Client: My target is MntR, a manganese-responsive transcriptional regulator from Bacillota. The site is mostly helical, with some loop residues near the ends of the chain, and my binder is a nanobody.

Target: MTINESVENYLETILILSQKSPIVRSIDIATELNFKKSSVSVAMKNLREKEYITMTNEGYIHLTEAGQKIANMVYEKHTFLSGWLENLGVNDKTAAEDACRIEHVISNESFEAIKKYVNKNTRNINL

Starting nanobody: EVQLVESGGGLVQAGGSLRLSCAASGFRVGFVVMTWYRQAPGKEREWVAAIYPSGSTQYADSVKGRFTISRDNSKNTVYLQMNSLKPEDTAVYYCNVELWLSLSSREDYWGQGTQVTVSS

A model of the two together, with the target as the first chain:
Amino acid sequence: MTINESVENYLETILILSQKSPIVRSIDIATELNFKKSSVSVAMKNLREKEYITMTNEGYIHLTEAGQKIANMVYEKHTFLSGWLENLGVNDKTAAEDACRIEHVISNESFEAIKKYVNKNTRNINL
Amino acid sequence: EVQLVESGGGLVQAGGSLRLSCAASGFRVGFVVMTWYRQAPGKEREWVAAIYPSGSTQYADSVKGRFTISRDNSKNTVYLQMNSLKPEDTAVYYCNVELWLSLSSREDYWGQGTQVTVSS
């Protein structure tokens, strides 16, 4: 996993955890990703230095506008690609795993082109 | 507990307007893709509009220019403003969300639907 893929993976994970709870901490991320707490702590420091997240005195992690933008983009790719693969007949576990592999490496230009083509010919996340 | 509750449907004359609401609980609408679908009697459920976490929107060709999806994150509610309504817009309108419980586990949730009837 490249440095950019690691950043995107963490930001996407923070976004997913934020869907159901306003409180996200490093332990929640470590649990979700099954990573060592020390590795996640280093990653959070890096994201904070890049200004993709902020951290409260209580250790609560929040996406900044810049971090949110990255997370939103990757999440859209994940949701669309997974749904598209399922519509093509791929089982949901394989579709989600392959979407994860694709979402971090595909350019925005290529993703938008695929999305336009699929929406024109089929319903991607519809149904 | 995840819940989606649609409201705002009703009977309206052709050319009229309605605003549908989808009140959500158990998750935060600003962090998910929220979607409106509709189903007319005897037809398959049809995708209508979506709003993404970024605020970007997409519309089915049949409603583009007439319908506007929006959201209010502080009220955890998504809206569908429907203008210039036509009899063919008559359907039950459903709110939908896909929640990713993990990067590999997804659940779909649907509201109960709200009836929109457009008379000629």

Consultant: Every structure and outcome here is computed rather than measured, and may be mistaken. Numbering runs sequentially along each chain, without an antibody scheme. Each round is compared with the baseline, the best design so far.

Client: The first round puts methionine in place of Pro53 and threonine in place of Ser54 in CDR2, plus lysine in place of Leu103 in CDR3. On the target, the proline touches Tyr75, the serine Asn72, and the leucine Glu12, Ile16 and, through its backbone, His78. Tighter or looser?

Consultant: Looser, by prediction. Met53 adds target Leu15 and Asn72, while Lys103 forms salt bridges with target Glu12 and Glu103. However, binder positions 100 and 103 both lose target Ile16. Lost hydrophobic packing may outweigh the charge pairing, though no single replacement can be blamed.

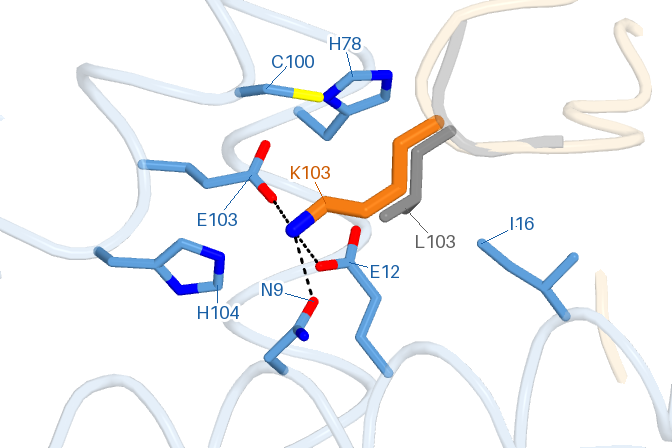
Lysine (orange) in place of Leu103 (gray), with target residues in blue, including Glu12, Ile16 and Glu103. Dashes in these pictures mark polar contacts in a single prediction; the description keeps to bonds found in a majority of the models.

Client: Binder Tyr52 in CDR2 rests on target Glu76, and Leu101 in CDR3 grazes target Lys20 and Glu32. What follows from phenylalanine in place of Tyr52 with isoleucine in place of Leu101?

Consultant: Predicted binding weakens. Phe52 keeps target Glu76 and adds Leu127, while Ile101 has no lasting contact. The contacts don't explain the decline.

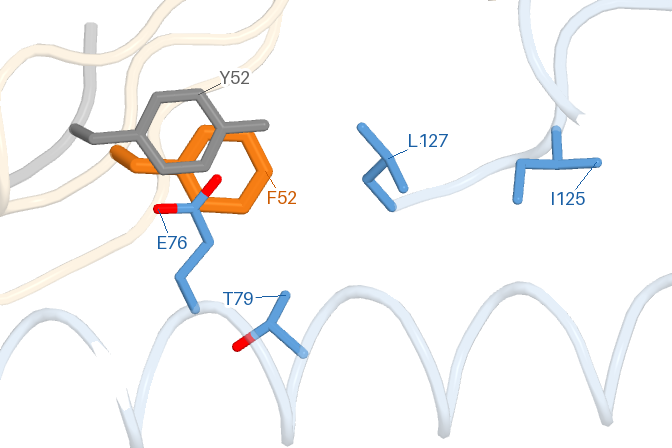
Phenylalanine in place of Tyr52, near target Glu76 and Leu127.

Client: Glu98 in CDR3 only brushes target Tyr75 and Thr79. Does valine in its place match, exceed or fall short of the baseline?

Consultant: It exceeds it in predicted binding, so Val98 is carried forward. The valine merely skims target Tyr75 and Leu127, so the benefit may come from removing an unpaired negative charge beside the interface.

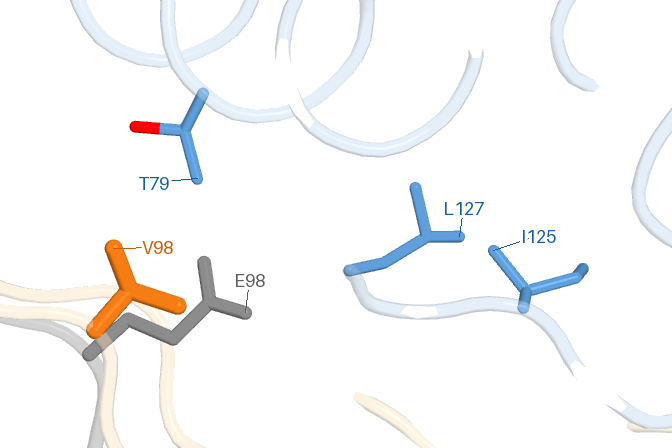
Valine in place of Glu98, with target Thr79, Ile125 and Leu127.

Client: Would phenylalanine in place of Leu99 be worth keeping? That CDR3 leucine just reaches target Gln19 and Lys20.

Consultant: No, modelled binding declines. The ring settles against target Lys20, but binder Arg28 stops packing against target Gln19. Perhaps the extra bulk disturbs neighbouring CDR1.

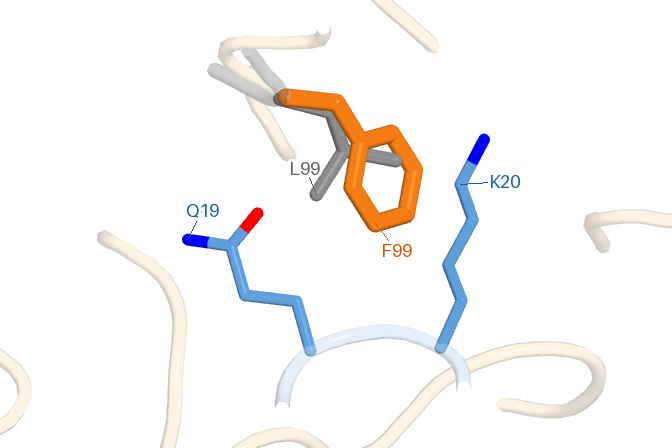
Phenylalanine in place of Leu99, beside target Gln19 and Lys20.

Client: Arg28 in CDR1 hydrogen-bonds to the target backbone at Ser18, Gln19 and Ser21, and lies against Gln19 and Pro22. I can only fund improvements. Does serine in its place qualify?

Consultant: It doesn't; computed binding goes down. Ser28 holds no stable contact, and binder Phe31 trades its packing against target Ser18 and Gln19 for Gln68. Serine is probably too short to supply arginine's side-chain hydrogen bonds.

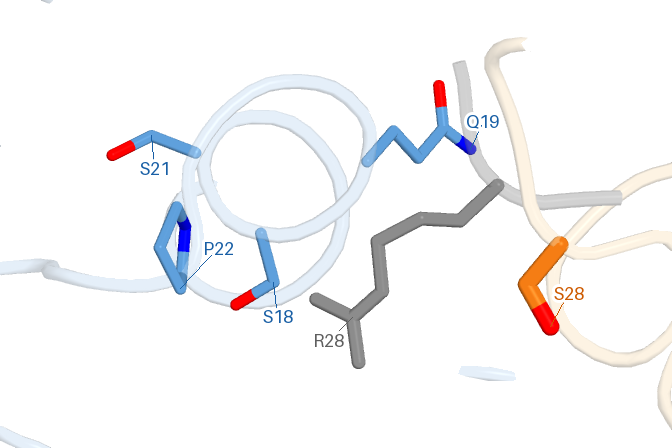
Serine in place of Arg28, with target Ser18, Gln19, Ser21 and Pro22.

Client: Also in CDR1, is alanine in place of Phe31 tolerated alongside valine in place of Thr35? The ring covers target Leu15, Ser18 and Gln19, and the threonine hardly meets target Leu127.

Consultant: No, predicted affinity is lost. Val35 packs against target Leu127, but Ala31 retains only target Gln19. Uncovering Leu15 is a plausible cost, although the two replacements aren't separated.

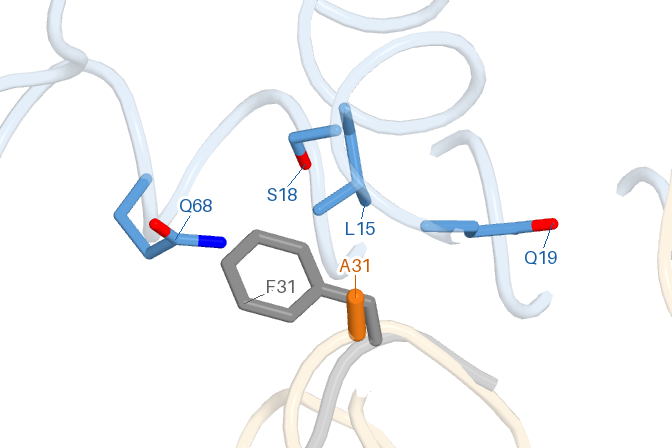
Alanine in place of Phe31, facing target Leu15, Ser18 and Gln19.

Client: Consider leucine in place of Pro53, arginine in place of Ser56 in CDR2, and asparagine in place of Arg106 in CDR3. On the target, the proline meets Tyr75, the serine grazes Glu76 and Lys115, and the original arginine pairs with Glu86. Is binding tighter or looser?

Consultant: Far looser, the prediction suggests. No reliable bound arrangement emerges, so there are no new contacts to interpret. Removing the salt bridge to target Glu86 may contribute.

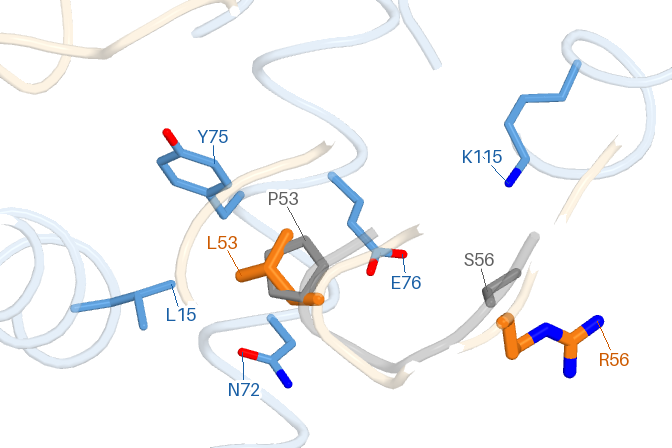
Leucine in place of Pro53 and arginine in place of Ser56, with target Tyr75, Glu76 and Lys115.

Client: What does arginine in place of Ser56 do alone, at that spot bordering target Glu76 and Lys115?

Consultant: Binding is predicted to weaken. Arg56 forms salt bridges with target Glu76 and Glu112 but sits close to the positive Lys115, and binder Arg106 loses its bridge to target Glu86. Repulsion and that loss may outweigh the new pairs.

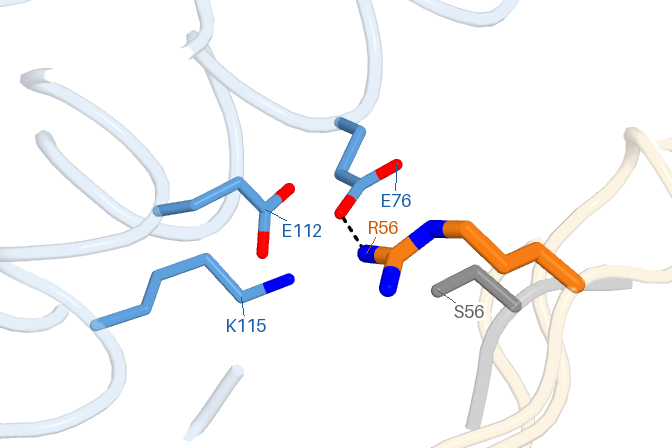
Arginine in place of Ser56, among target Glu76, Glu112 and Lys115.

Client: How does serine in place of Arg28 with isoleucine in place of Tyr52 compare with the baseline? The arginine holds the target stretch around Gln19, and the tyrosine leans on target Glu76.

Consultant: It falls far short in modelled binding. Ser28 keeps only a backbone hydrogen bond to target Gln19, and Ile52 touches target Glu76 and Leu127. Binder Phe31 and Trp100 lose hydrogen bonds to target Gln19 and Thr79 respectively, suggesting that the disturbance spreads across the loops.

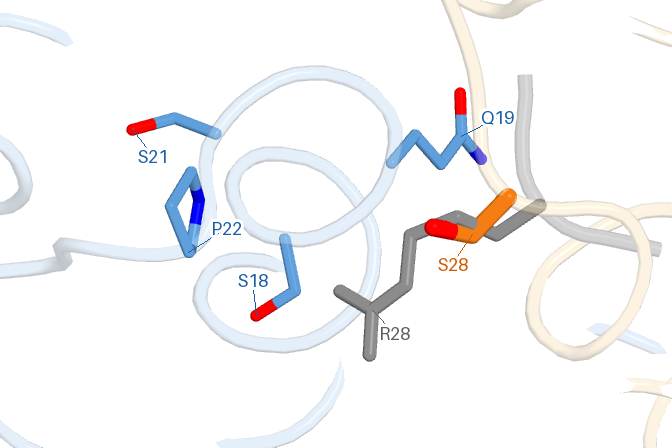
Serine in place of Arg28, near target Ser18, Gln19 and Ser21.

Client: Trp100 in CDR3 nestles among target Ile16, Tyr75, His78, Ser82 and Ala96, and hydrogen-bonds to Thr79. Would arginine in its place be worth adopting?

Consultant: No, predicted binding drops sharply. Arg100 gains a salt bridge to target Glu12 but gives up Thr79, Ser82 and Ala96. A flexible, charged chain probably cannot fill this pocket as the broad indole ring does.

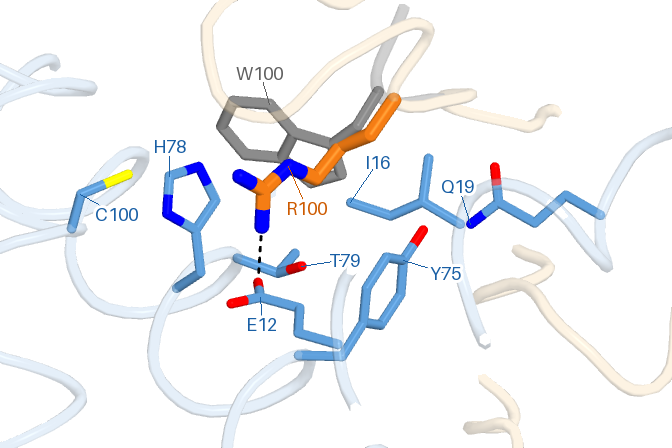
Arginine in place of Trp100, with target Glu12, Ile16, Tyr75 and His78.

Client: Does threonine in place of Ser54, which touches target Asn72, earn a place in my budget by itself?

Consultant: It doesn't; expected binding goes down. Thr54 adds target Met73 and a hydrogen bond to Glu76, yet binder Arg28 loses packing with target Gln19 and its bond to Ser21. The local gain may come with a shift that costs CDR1.

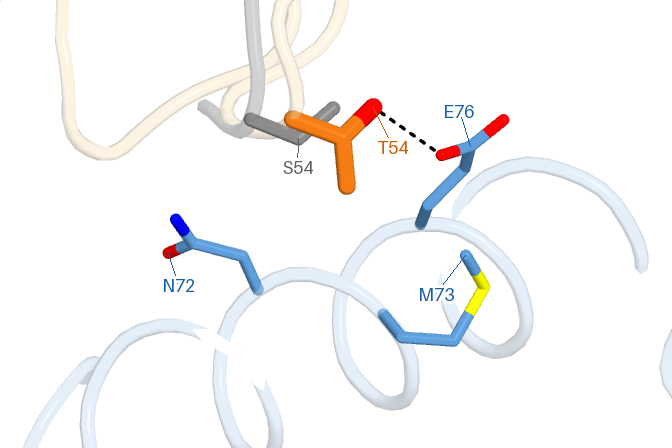
Threonine in place of Ser54, beside target Asn72, Met73 and Glu76.

Client: Is leucine in place of Phe31 tolerated, where the ring lies over target Leu15, Ser18 and Gln19?

Consultant: No, computed affinity falls. Leu31 keeps target Ser18 and Gln19 but misses Leu15, and binder Arg28 again loses contacts. Hydrophobic character alone seems insufficient without the ring's reach.

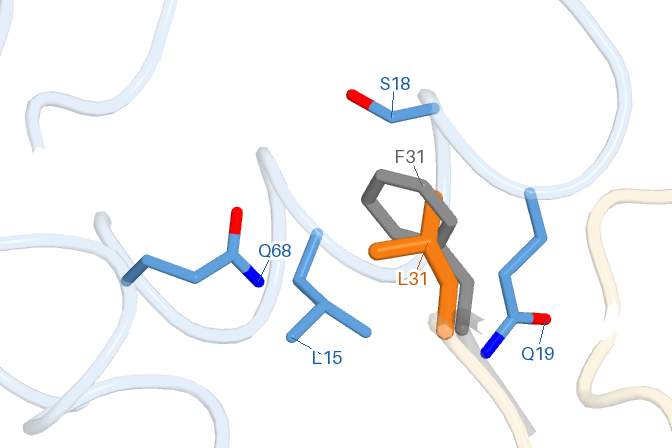
Leucine in place of Phe31, with target Leu15, Ser18 and Gln19.

Client: With only isoleucine in place of Pro53, which rests on target Tyr75, is binding tighter or looser?

Consultant: Looser in the model, although Ile53 adds target Leu15 and Asn72. Binder Val33 loses target Thr79, so a bulky hydrophobic residue here may unseat nearby packing. That would fit the methionine and leucine rounds too.

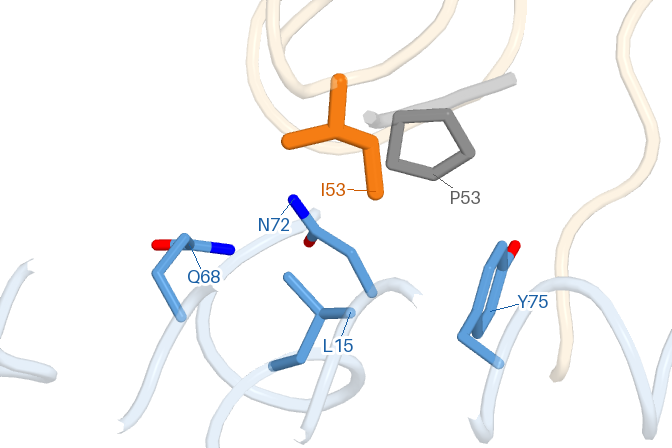
Isoleucine in place of Pro53, near target Leu15, Asn72 and Tyr75.

Client: What is the consequence of asparagine in place of Pro53 with lysine in place of Asp108? The proline has its target Tyr75 contact, while the CDR3 aspartate has no regular partner.

Consultant: Predicted binding strengthens, and both join Val98 in the baseline. Asn53 meets target Asn72, and Lys108 forms salt bridges with target Glu86 and Asp92. Binder Trp100 gains contacts while Arg28 loses some. Reversing a negative charge beside an acidic patch is a plausible reason, but neither replacement is tested alone.

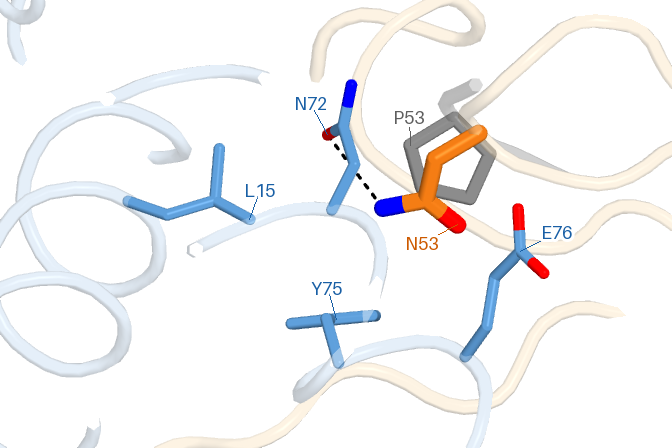
Asparagine in place of Pro53, beside target Asn72 and Tyr75.

Client: Now take leucine in place of Gln58 and serine in place of Tyr59 in CDR2, plus threonine in place of Ser104 in CDR3. The glutamine skims target Lys115, Lys116 and Asn119, the tyrosine holds nothing consistently, and Ser104 brushes target Ala96 and Glu97. Where does this stand against the baseline?

Consultant: It exceeds it in computed binding, and all three are kept. Leu58 lies against target Lys115 and Asn119, the Ser59 backbone hydrogen-bonds to target Asn119, and Thr104 meets target Glu97. Firmer contacts at the margins probably help, though the credit belongs to the group.

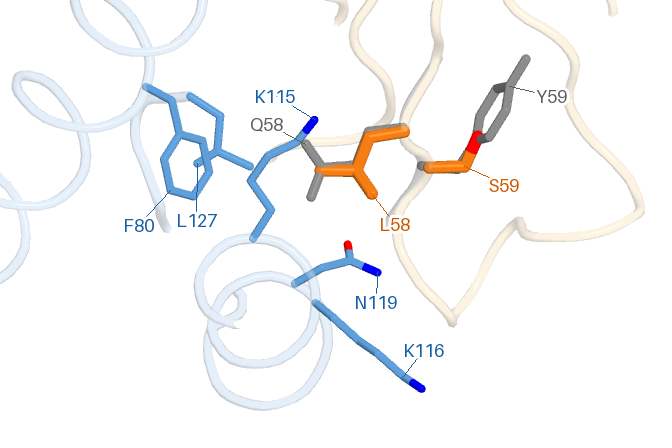
Leucine in place of Gln58 and serine in place of Tyr59, with target Lys115 and Asn119.

Client: Would leucine in place of Trp100 be worth keeping? The tryptophan now touches target Ile16, Tyr75, His78, Thr79, Ser82 and Ala96.

Consultant: No, modelled binding declines. Leu100 keeps much of the pocket but loses target Ser82, Ala96 and the hydrogen bond to Thr79. As with arginine, the indole's breadth and well-placed NH appear to be missed.

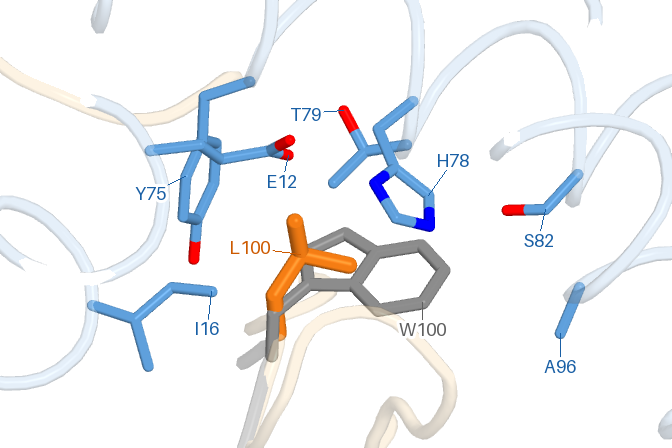
Leucine in place of Trp100, among target Tyr75, Thr79, Ser82 and Ala96.

Client: Binder Phe31 currently covers target Leu15 and Gln19. Does tyrosine in its place qualify for funding?

Consultant: It doesn't; predicted binding is about flat, so phenylalanine stays. Tyr31 keeps both contacts and adds target Ser18. The shared ring probably does the work, with little benefit from the hydroxyl.

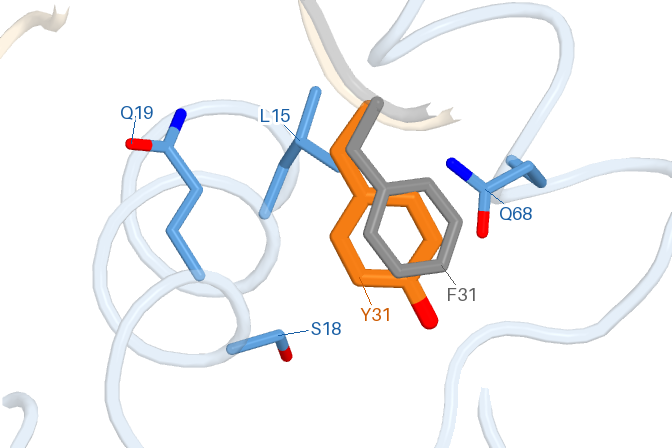
Tyrosine in place of Phe31, facing target Leu15, Ser18 and Gln19.

Client: Is threonine in place of Leu101 tolerated? That leucine now hydrogen-bonds to target Lys20 through its backbone.

Consultant: Yes, with expected affinity essentially unchanged, so the baseline stands. Thr101 makes the same bond, which presumably depends little on the side chain.

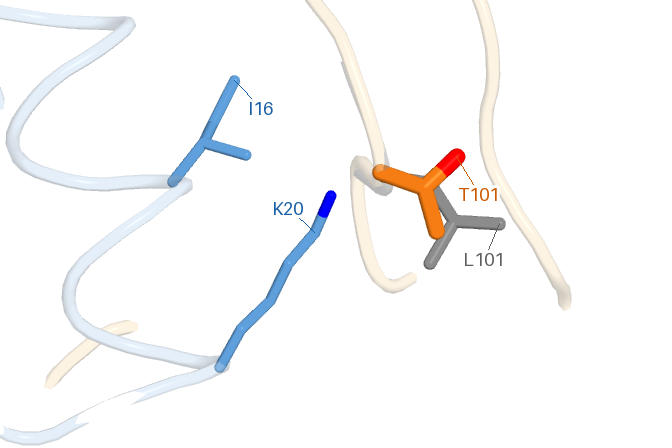
Threonine in place of Leu101, near target Ile16 and Lys20.

Client: Which design is best overall?

Consultant: The one carrying Asn53, Leu58, Ser59, Val98, Thr104 and Lys108. It is predicted to bind far better than the starting nanobody, with a confidently modelled interface.

Final nanobody: EVQLVESGGGLVQAGGSLRLSCAASGFRVGFVVMTWYRQAPGKEREWVAAIYNSGSTLSADSVKGRFTISRDNSKNTVYLQMNSLKPEDTAVYYCNVVLWLSLTSREKYWGQGTQVTVSS

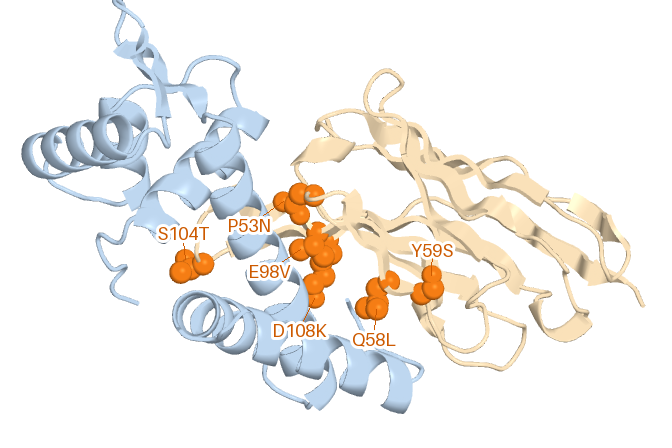
The whole final complex, with the target pale blue, the binder pale orange and the replaced side chains as orange spheres.

Client: So what does this target want from a binder?

Consultant: The predictions favor tryptophan at binder position 100, filling the pocket around target Tyr75, His78 and Thr79. In CDR1 they favor an aromatic ring at 31 over target Leu15 and Gln19, and arginine at 28 reaching the target backbone. Positive side chains at binder 106 and 108 suit target Glu86 and Asp92, and valine is preferred to glutamate at 98. Binder Asn53, Leu58, Ser59 and Thr104 add surrounding contacts, though their support, like that for the positive pair, comes from combined replacements.

The predictions argue against shrinking binder 28, 31 or 100, putting a charge at 100, or placing bulky hydrophobic residues at 53. They also disfavor threonine at 54, arginine at 56 and phenylalanine at 99. Those three each gain a local contact while others are lost elsewhere, so judge a replacement by the whole interface.